The starting design is a 70-residue minibinder that rests two helices against its target, oligoribonuclease.

Target sequence: MSGARMVWIDMEMSGLDPERERILEIAAIVTDGDLEVVAEGPEIVVHQPESVLEAMDDWNKTHHGASGLIERVRASTVSEEEAEARILEFLAAHVAPRTAPLAGNSVHQDRRFLARYMPQLEAFLHYRIVDVSTVKELCGRWYPDAYRGRPNKKNVHRALDDIRESIEELRYYRSAIFR

Starting design: VTEFERVAEEYARAFRVLAIFERWYAETGDPRAEFAIEMMKERIERVPVELPRARRRYLRQQGLLPPGDD

Computed backbone of the complex, before any changes:
């Protein structure tokens, strides 16, 4: 079904363990099956208490501090629940429930956080994933010339920009290593 | 955007999302939709307490209620 749409999500978290860490930012884009953008969704900074921010390891404190995300999290008035509702409202305008796979880079990790903190959003998505990181891994192993030619990642870490880069990376792999 | 307007918009959105899940359930019987409905209903029950307080604060700021409790 060429009309099968994909839901692209990028999240920033306070760490890697969903039992201890929380969501800091989420954005979404919907594409069709040919990777053409159908709609760009909201980019939402989620408020978290100081205890969450203080509990981050040094790498996360440095990374999120340098990007300015920590200050935006402090200033945000948007809870995880409200962010979930905004993403759901956006998605429902463009996809039917349980029809669109979750797409992005290493999205199994994103899905762990969704299952714990945004379970209505997790339930809305199809269980399958489209993980660009898997395609990248295989490209490096089986098509080293194509791997070396892959698009450069910019170090501007806005969630919507990261999604756009993931989509462009998958478009590259489609043209370079898929028949 | 005032506090009242923000709370009211969040409340309105919660009802729109609930309607999405209710339609999903009606069309498919999917138990994941039933779970999502229950979670959204719990959230909506929490919001009405917040909305009346924010509404009173907004109306007082507009001079439409006498000074008093929220």
């Amino acid at each position: 079904m060429s009309g099968a749409r994909m839901v692209w999500i990028d999240m920033e978290m306070s760490g890697l363990d969903p039992e201890r860490e929380r969501i800091l930012e989420i954005a979404a884009i919907v594409t069709d099956g040919d990777l053409e953008v159908v709609a760009e969704g909201p980019e939402i900074v989620v408020h978290q208490p100081e205890s969450v921010l203080e509990a981050m390891d040094d790498w996360n404190k440095t990374h999120h501090g340098a990007s300015g995300l920590i200050e935006r999290v402090r200033a945000s008035t948007v809870s995880e629940e409200e962010a979930e509702a905004r993403i759901l409202e956006f998605l429902a305008a463009h996809v039917a429930p349980r029809t669109a796979p979750l797409a992005g880079n290493s999205v199994h990790q994103d899905r762990r956080f969704l299952a714990r903190y945004m379970p209505q959003l997790e339930a809305f998505l199809h269980y399958r994933i489209v993980d660009v990181s898997t395609v990248k891994e295989l490209c490096g192993r089986w098509y080293p010339d194509a791997y070396r030619g892959r698009p450069n990642k910019k170090n501007v870490h806005r969630a919507l920009d990261d999604i756009r880069e993931s989509i462009e990376e998958l478009r590259y792999y489609r043209s370079a290593i898929f028949r | 955007v005032t506090e009242f307007e923000r709370v009211a918009e969040e409340y309105a959105r919660a009802f729109r999302v609930l309607a999405i899940f209710e339609r999903w359930y009606a069309e498919t019987g999917d138990p994941r939709a039933e779970f999502a409905i229950e979670m959204m209903k719990e959230r909506i029950e929490r919001v009405p307490v917040e909305l009346p307080r924010a509404r009173r604060r907004y109306l007082r700021q507009q001079g439409l209620l006498p000074p008093g409790d929220d």

Binder helix 1 runs along the target helix that carries Glu82, Ala85, Leu88, Glu89 and Ala92, and reaches the target's loop residues Thr77, Pro97 and Arg98. Binder helix 2 meets the target at Glu81, Arg98, Gln120 and Ala123. All structures and effects on binding described here are computed, not measured.

## Mutant 1: M40T

Met40, on binder helix 2, only grazes the target's Gln120. Relative to the starting design, M40T is predicted to reduce binding sharply. The mutant has no reliable bound pose, and the loss of so slight a contact does not explain the result.

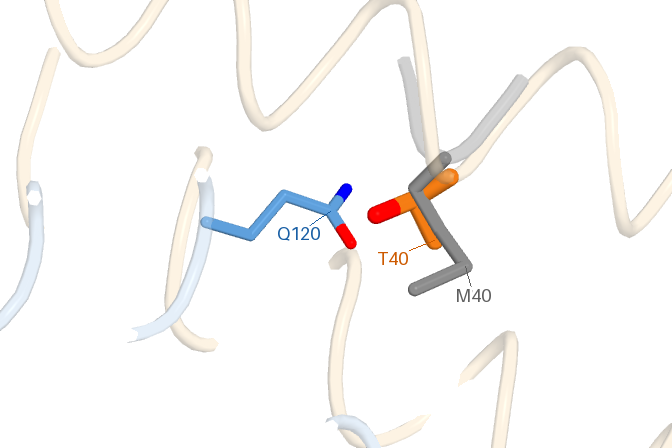
M40T laid onto the earlier design's pose near target Gln120, with the old side chain in gray, the new one in orange and the target's residues in blue. Throughout, dashed lines are the polar contacts of just the one model drawn; the text goes by what most predictions agree on, which may be fewer bonds.

## Mutant 2: E10S

Glu10, on binder helix 1, lies against the target's Glu82 despite their shared negative charge. If E10S is made, binding is predicted to be poorer. The mutant cannot be placed on the target with confidence. Serine removes the like charge, but the packing of the longer side chain may matter more.

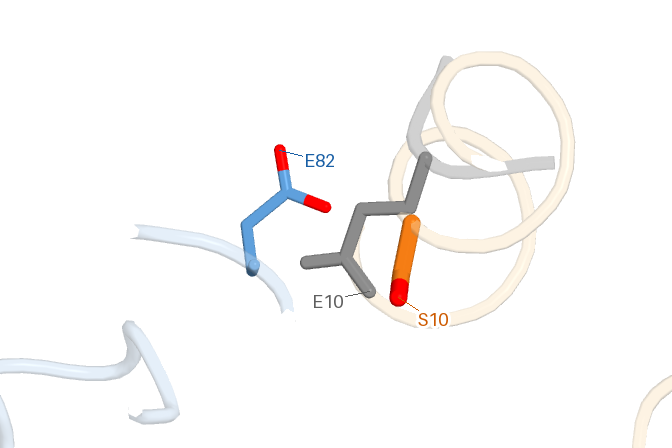
Close-up of E10S with target Glu82.

## Mutant 3: E10D

This mutation shortens the same binder glutamate, beside target Glu82, by one methylene group. Once E10D is introduced, the modelled interaction weakens greatly, and no dependable pose emerges. Aspartate keeps the unfavorable charge, probably gives up some packing, and is generally less suited to a helix.

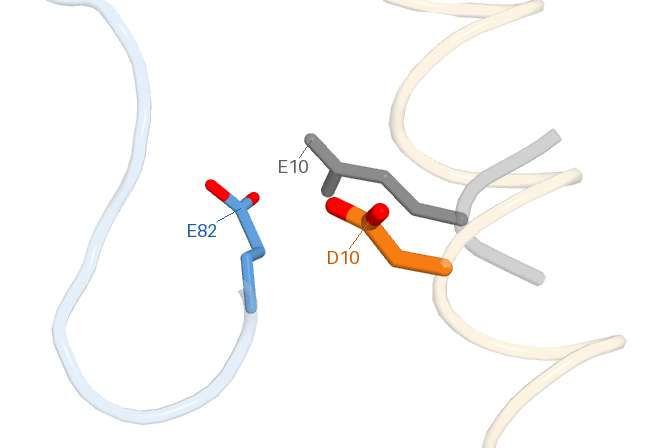
Close-up of E10D with target Glu82.

## Mutant 4: R6K

Arg6, early in binder helix 1, rests on the target's loop residue Thr77. The predicted effect of R6K on binding is essentially nil, and the mutation is not kept. Lysine makes the same contact, suggesting that either long, basic side chain can serve here.

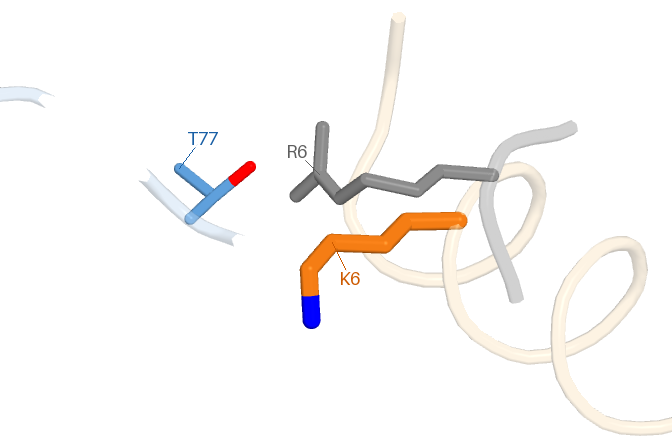
Close-up of R6K with target Thr77.

## Mutant 5: R46I

Arg46, on binder helix 2, forms a salt bridge with the target's Glu81. With R46I, binding is expected to be much poorer. The mutant's placement is uncertain, but a short hydrocarbon side chain cannot pair with a carboxylate, so the missing salt bridge is a likely cause.

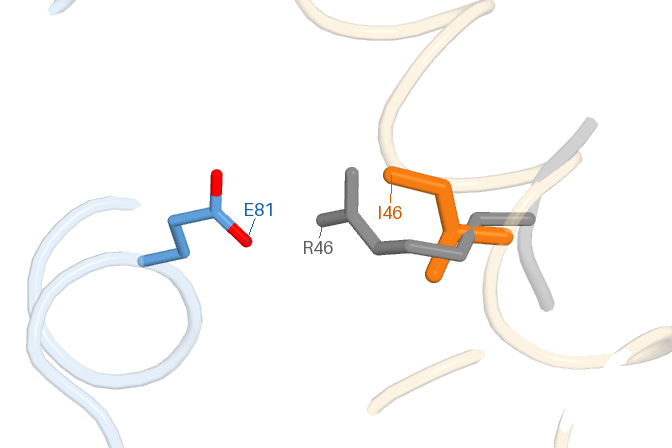
R46I laid onto the earlier design's pose, with target Glu81.

## Mutant 6: I20L

Ile20, on binder helix 1, sits against the target's Ala92. Once I20L is introduced, the computed interaction weakens. Leucine still touches Ala92, so the contacts offer no clear explanation. Isoleucine, which branches closer to the backbone, may simply fit this surface better.

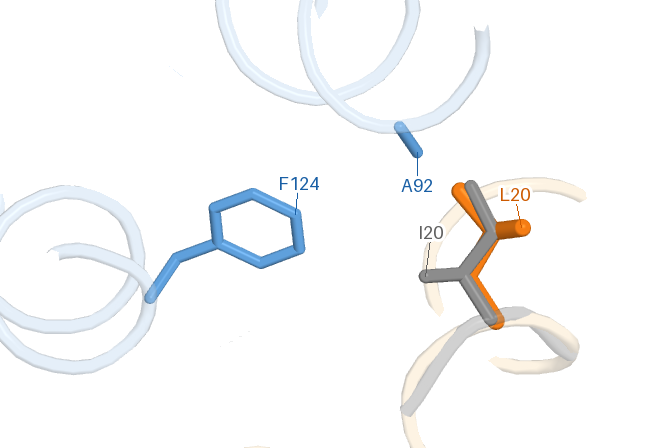
Close-up of I20L with target Ala92 and Phe124.

## Mutant 7: R43W

Arg43, on binder helix 2, packs against the target's Glu81 and hydrogen-bonds to its backbone. Relative to the running best, still the starting design, R43W greatly reduces predicted binding. No trustworthy pose is found. A rigid, neutral indole is probably a poor substitute for a flexible, positive hydrogen-bond donor on this acidic surface.

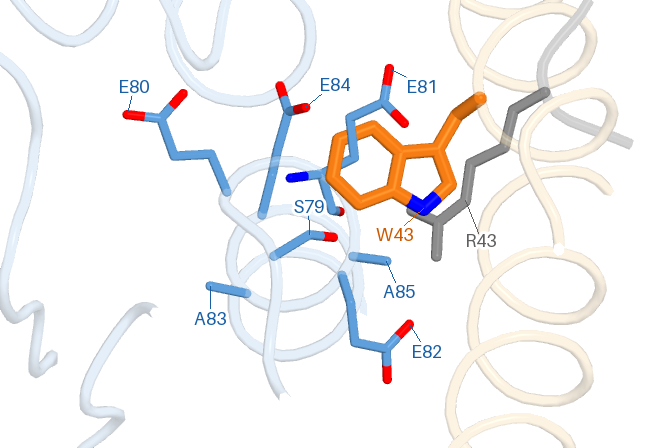
R43W laid onto the earlier design's pose, with target residues Ser79 through Ala85, including Glu81.

## Mutant 8: R32D

Arg32, on binder helix 2, touches the target's Ala123 and Arg98, placing two positive charges close together. If R32D is made, binding is predicted to be much better, and this mutant becomes the running best.

Asp32 still packs against target Arg98 and now forms a salt bridge with it. The binder's Asp30 also pairs with Arg98, while its Trp24 gains a contact with target Ala123. Turning repulsion into attraction most likely accounts for the gain.

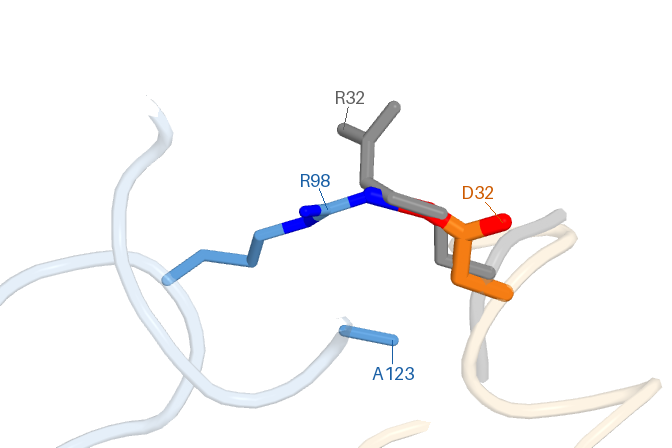
Close-up of R32D with target Arg98 and Ala123.

## Mutant 9: E10S

Serine is tried again at binder position 10, now alongside R32D, where Glu10 still lies against target Glu82. With E10S introduced, the predicted interaction weakens, and the mutation is dropped. This time the model shows Ser10 hydrogen-bonding to Glu82, which apparently does not make up for the lost packing. All three mutants at this position suggest that side-chain length counts for more than relief of the like charge.

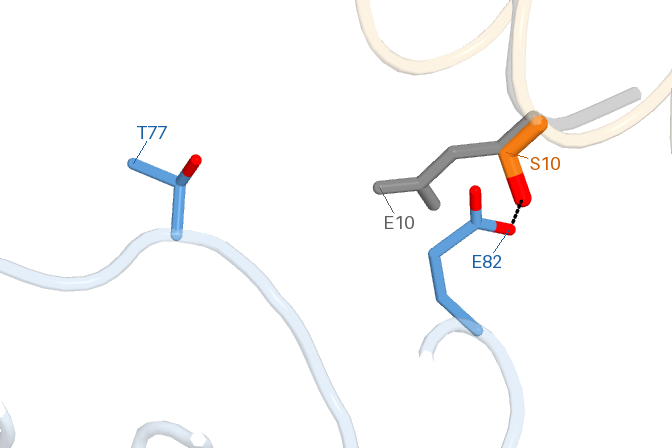
Close-up of E10S with target Thr77 and Glu82.

## Mutant 10: R43Q

In the running best, binder Arg43 forms salt bridges with target Glu81 and Glu82, in addition to its packing and backbone hydrogen bond at Glu81. R43Q is predicted to reduce binding and is not retained.

Gln43 keeps only the packing on Glu81. Elsewhere, binder Met39 gains a contact with target Pro119, and binder Trp24 loses its contact with target Ala123. Together with R43W, this implies that the site favors arginine's charge and hydrogen bonding.

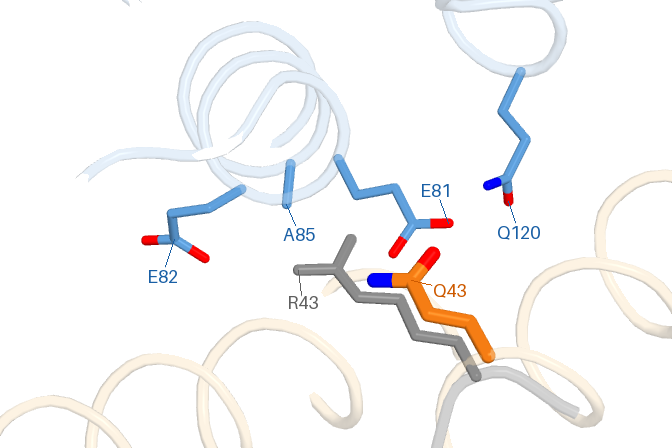
Close-up of R43Q with target Glu81, Glu82, Ala85 and Gln120.

## Mutant 11: R13H

Arg13, on binder helix 1, forms salt bridges with target Glu82 and Glu89 and lies across Ala85 and the like-charged Arg86. If R13H is made, binding is expected to be far poorer. The mutant finds no convincing pose. Histidine is shorter and mostly uncharged at neutral pH, so it probably cannot link the two glutamates.

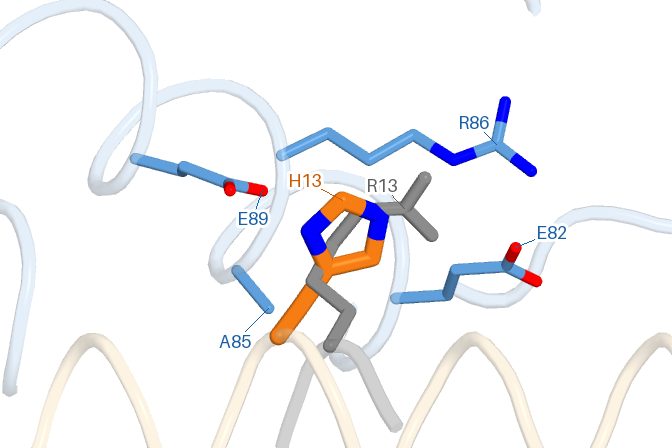
Close-up of R13H with target Glu82, Ala85, Arg86 and Glu89.

## Mutant 12: A36N

Ala36, on binder helix 2, makes only marginal contact with the target's Gln120. Once A36N is introduced, the modelled interaction strengthens, and the design carrying both R32D and A36N becomes the running best.

Asn36 packs against Gln120 and hydrogen-bonds with it, including to its backbone. Binder Val17 and Met39 also pick up contacts with target Leu88 and Pro119, respectively. The small amide seems to reach polar partners that alanine's methyl group cannot use.

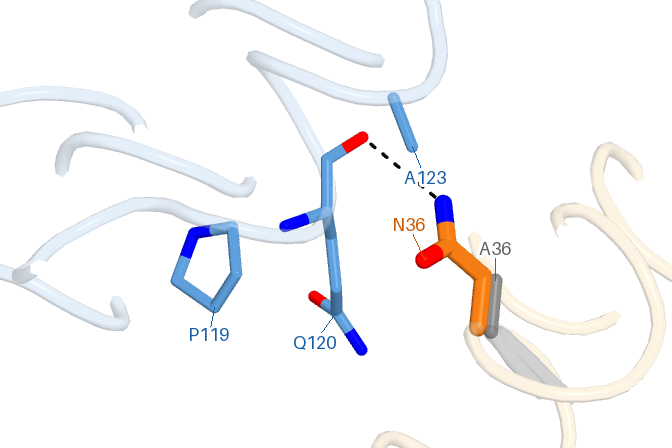
Close-up of A36N with target Pro119, Gln120 and Ala123.

## Mutant 13: D32R

Binder Asp32 forms a salt bridge with target Arg98 and touches Ala123; this mutation restores the original arginine while keeping Asn36. Relative to the running best, D32R reduces predicted binding steeply and leaves the pose unresolved, so Asp32 stays. The reversal supports the inference that charge pairing with Arg98 matters, even with Asn36 present.

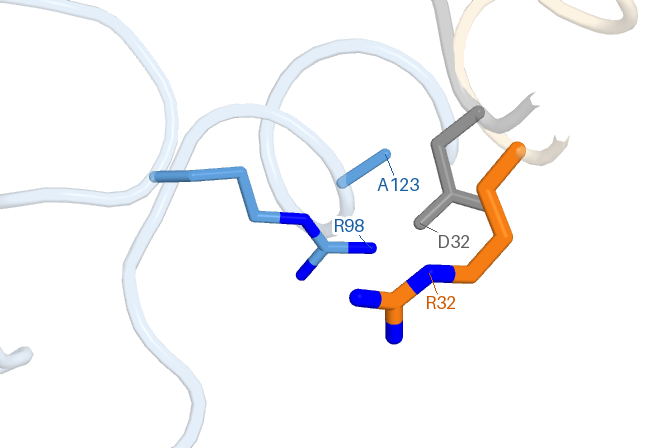
D32R laid onto the earlier design's pose, with target Arg98 and Ala123.

## Mutant 14: M40T

Binder Met40 still only brushes target Gln120, and threonine is now tested alongside R32D and A36N. With M40T, binding is predicted to be comparable, and the running best is unchanged.

Thr40 hydrogen-bonds to Gln120, and binder Asn36 gains a hydrogen bond to the same residue. However, binder Val17, Trp24 and Asp32 lose their packing on target Leu88, Phe124 and Ala123, respectively. These changes may cancel out. The contrast with the first mutant suggests that the better-anchored interface tolerates a mutation that the starting design does not.

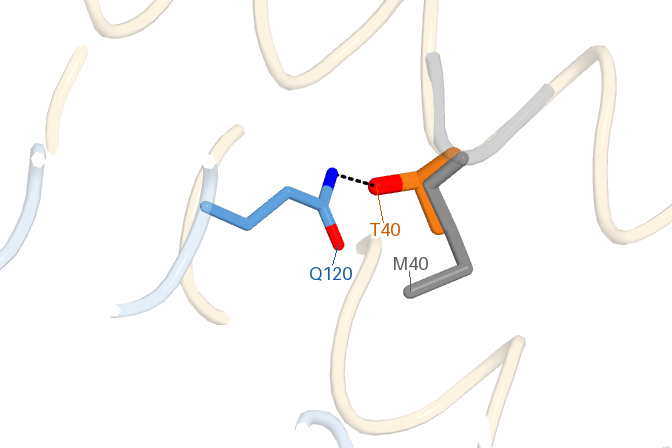
Close-up of M40T with target Gln120.

## Mutant 15: F21H

Phe21, on binder helix 1, lies against the target's Leu88 and Gln120. Once F21H is introduced, the computed interaction weakens severely, and the mutation is discarded. No bound arrangement is predicted with confidence. The smaller, more polar ring is probably a poor partner for the hydrophobic Leu88.

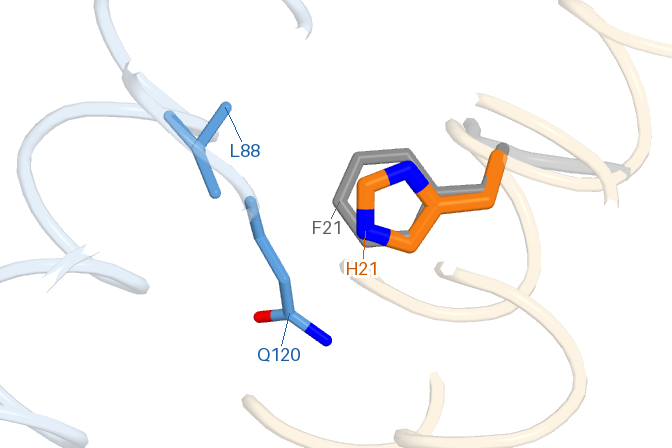
F21H laid onto the earlier design's pose, with target Leu88 and Gln120.

## Mutant 16: E22I

Glu22, on binder helix 1, has no consistent contact with the target. E22I does essentially nothing to predicted binding and is not carried forward.

Ile22 likewise stays clear of the target, which probably explains the indifference. Elsewhere, binder Arg43 trades a salt bridge with target Glu84 for one with Glu82. Binder Val17 gains packing on target Glu89, and binder Arg13 loses its packing on Glu82.

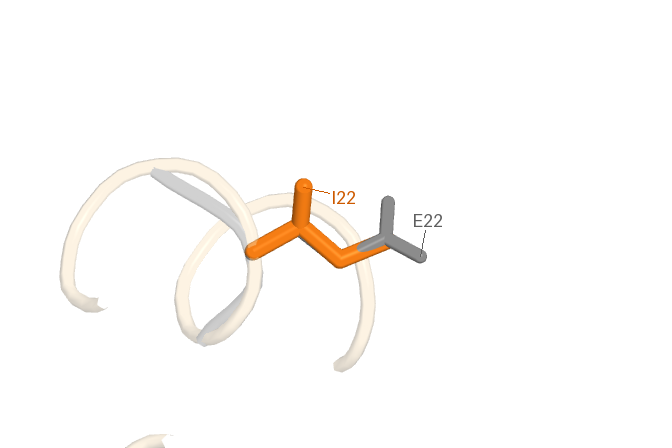
Close-up of E22I, with no target residue close enough to be drawn.

## The final design and the target's preferences

The best design overall carries R32D and A36N. Its interface is modelled with confidence, and it is predicted to bind far better than the starting design.

Final design: VTEFERVAEEYARAFRVLAIFERWYAETGDPDAEFNIEMMKERIERVPVELPRARRRYLRQQGLLPPGDD

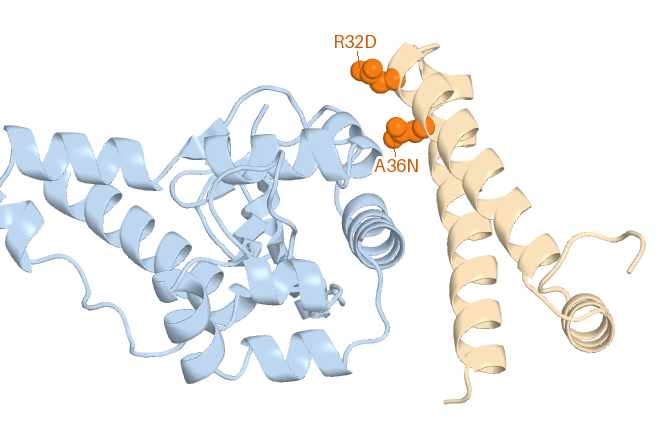
The whole final complex, with the target in pale blue, the binder in pale orange and the side chains that differ from the start as orange spheres.

The predictions favor a binder that matches the target's charges patch by patch. The acidic stretch formed by target Glu81, Glu82, Glu84 and Glu89 is best met by arginines at binder positions 13, 43 and 46. Binder Arg16 also pairs with Glu89, though it is untested. Target Arg98 calls for the opposite charge, supplied by aspartate at binder position 32, and target Gln120 suits a small hydrogen-bonding residue, asparagine, at position 36.

Between these polar anchors, the models favor hydrophobic packing, with binder Phe21 on target Leu88 and binder Ile20 on target Ala92. Binder Val17, Trp24 and Met39 add further packing but are also untested. On the binder, position 6 accepts lysine, position 22 accepts isoleucine, and position 40 accepts threonine only in the improved design.

The predictions argue against placing arginine opposite target Arg98, replacing the binder's arginines at 13, 43 or 46 with neutral residues, making position 21 more polar, or swapping Ile20 for leucine. They also disfavor shortening binder Glu10, even though it sits beside a like charge on the target.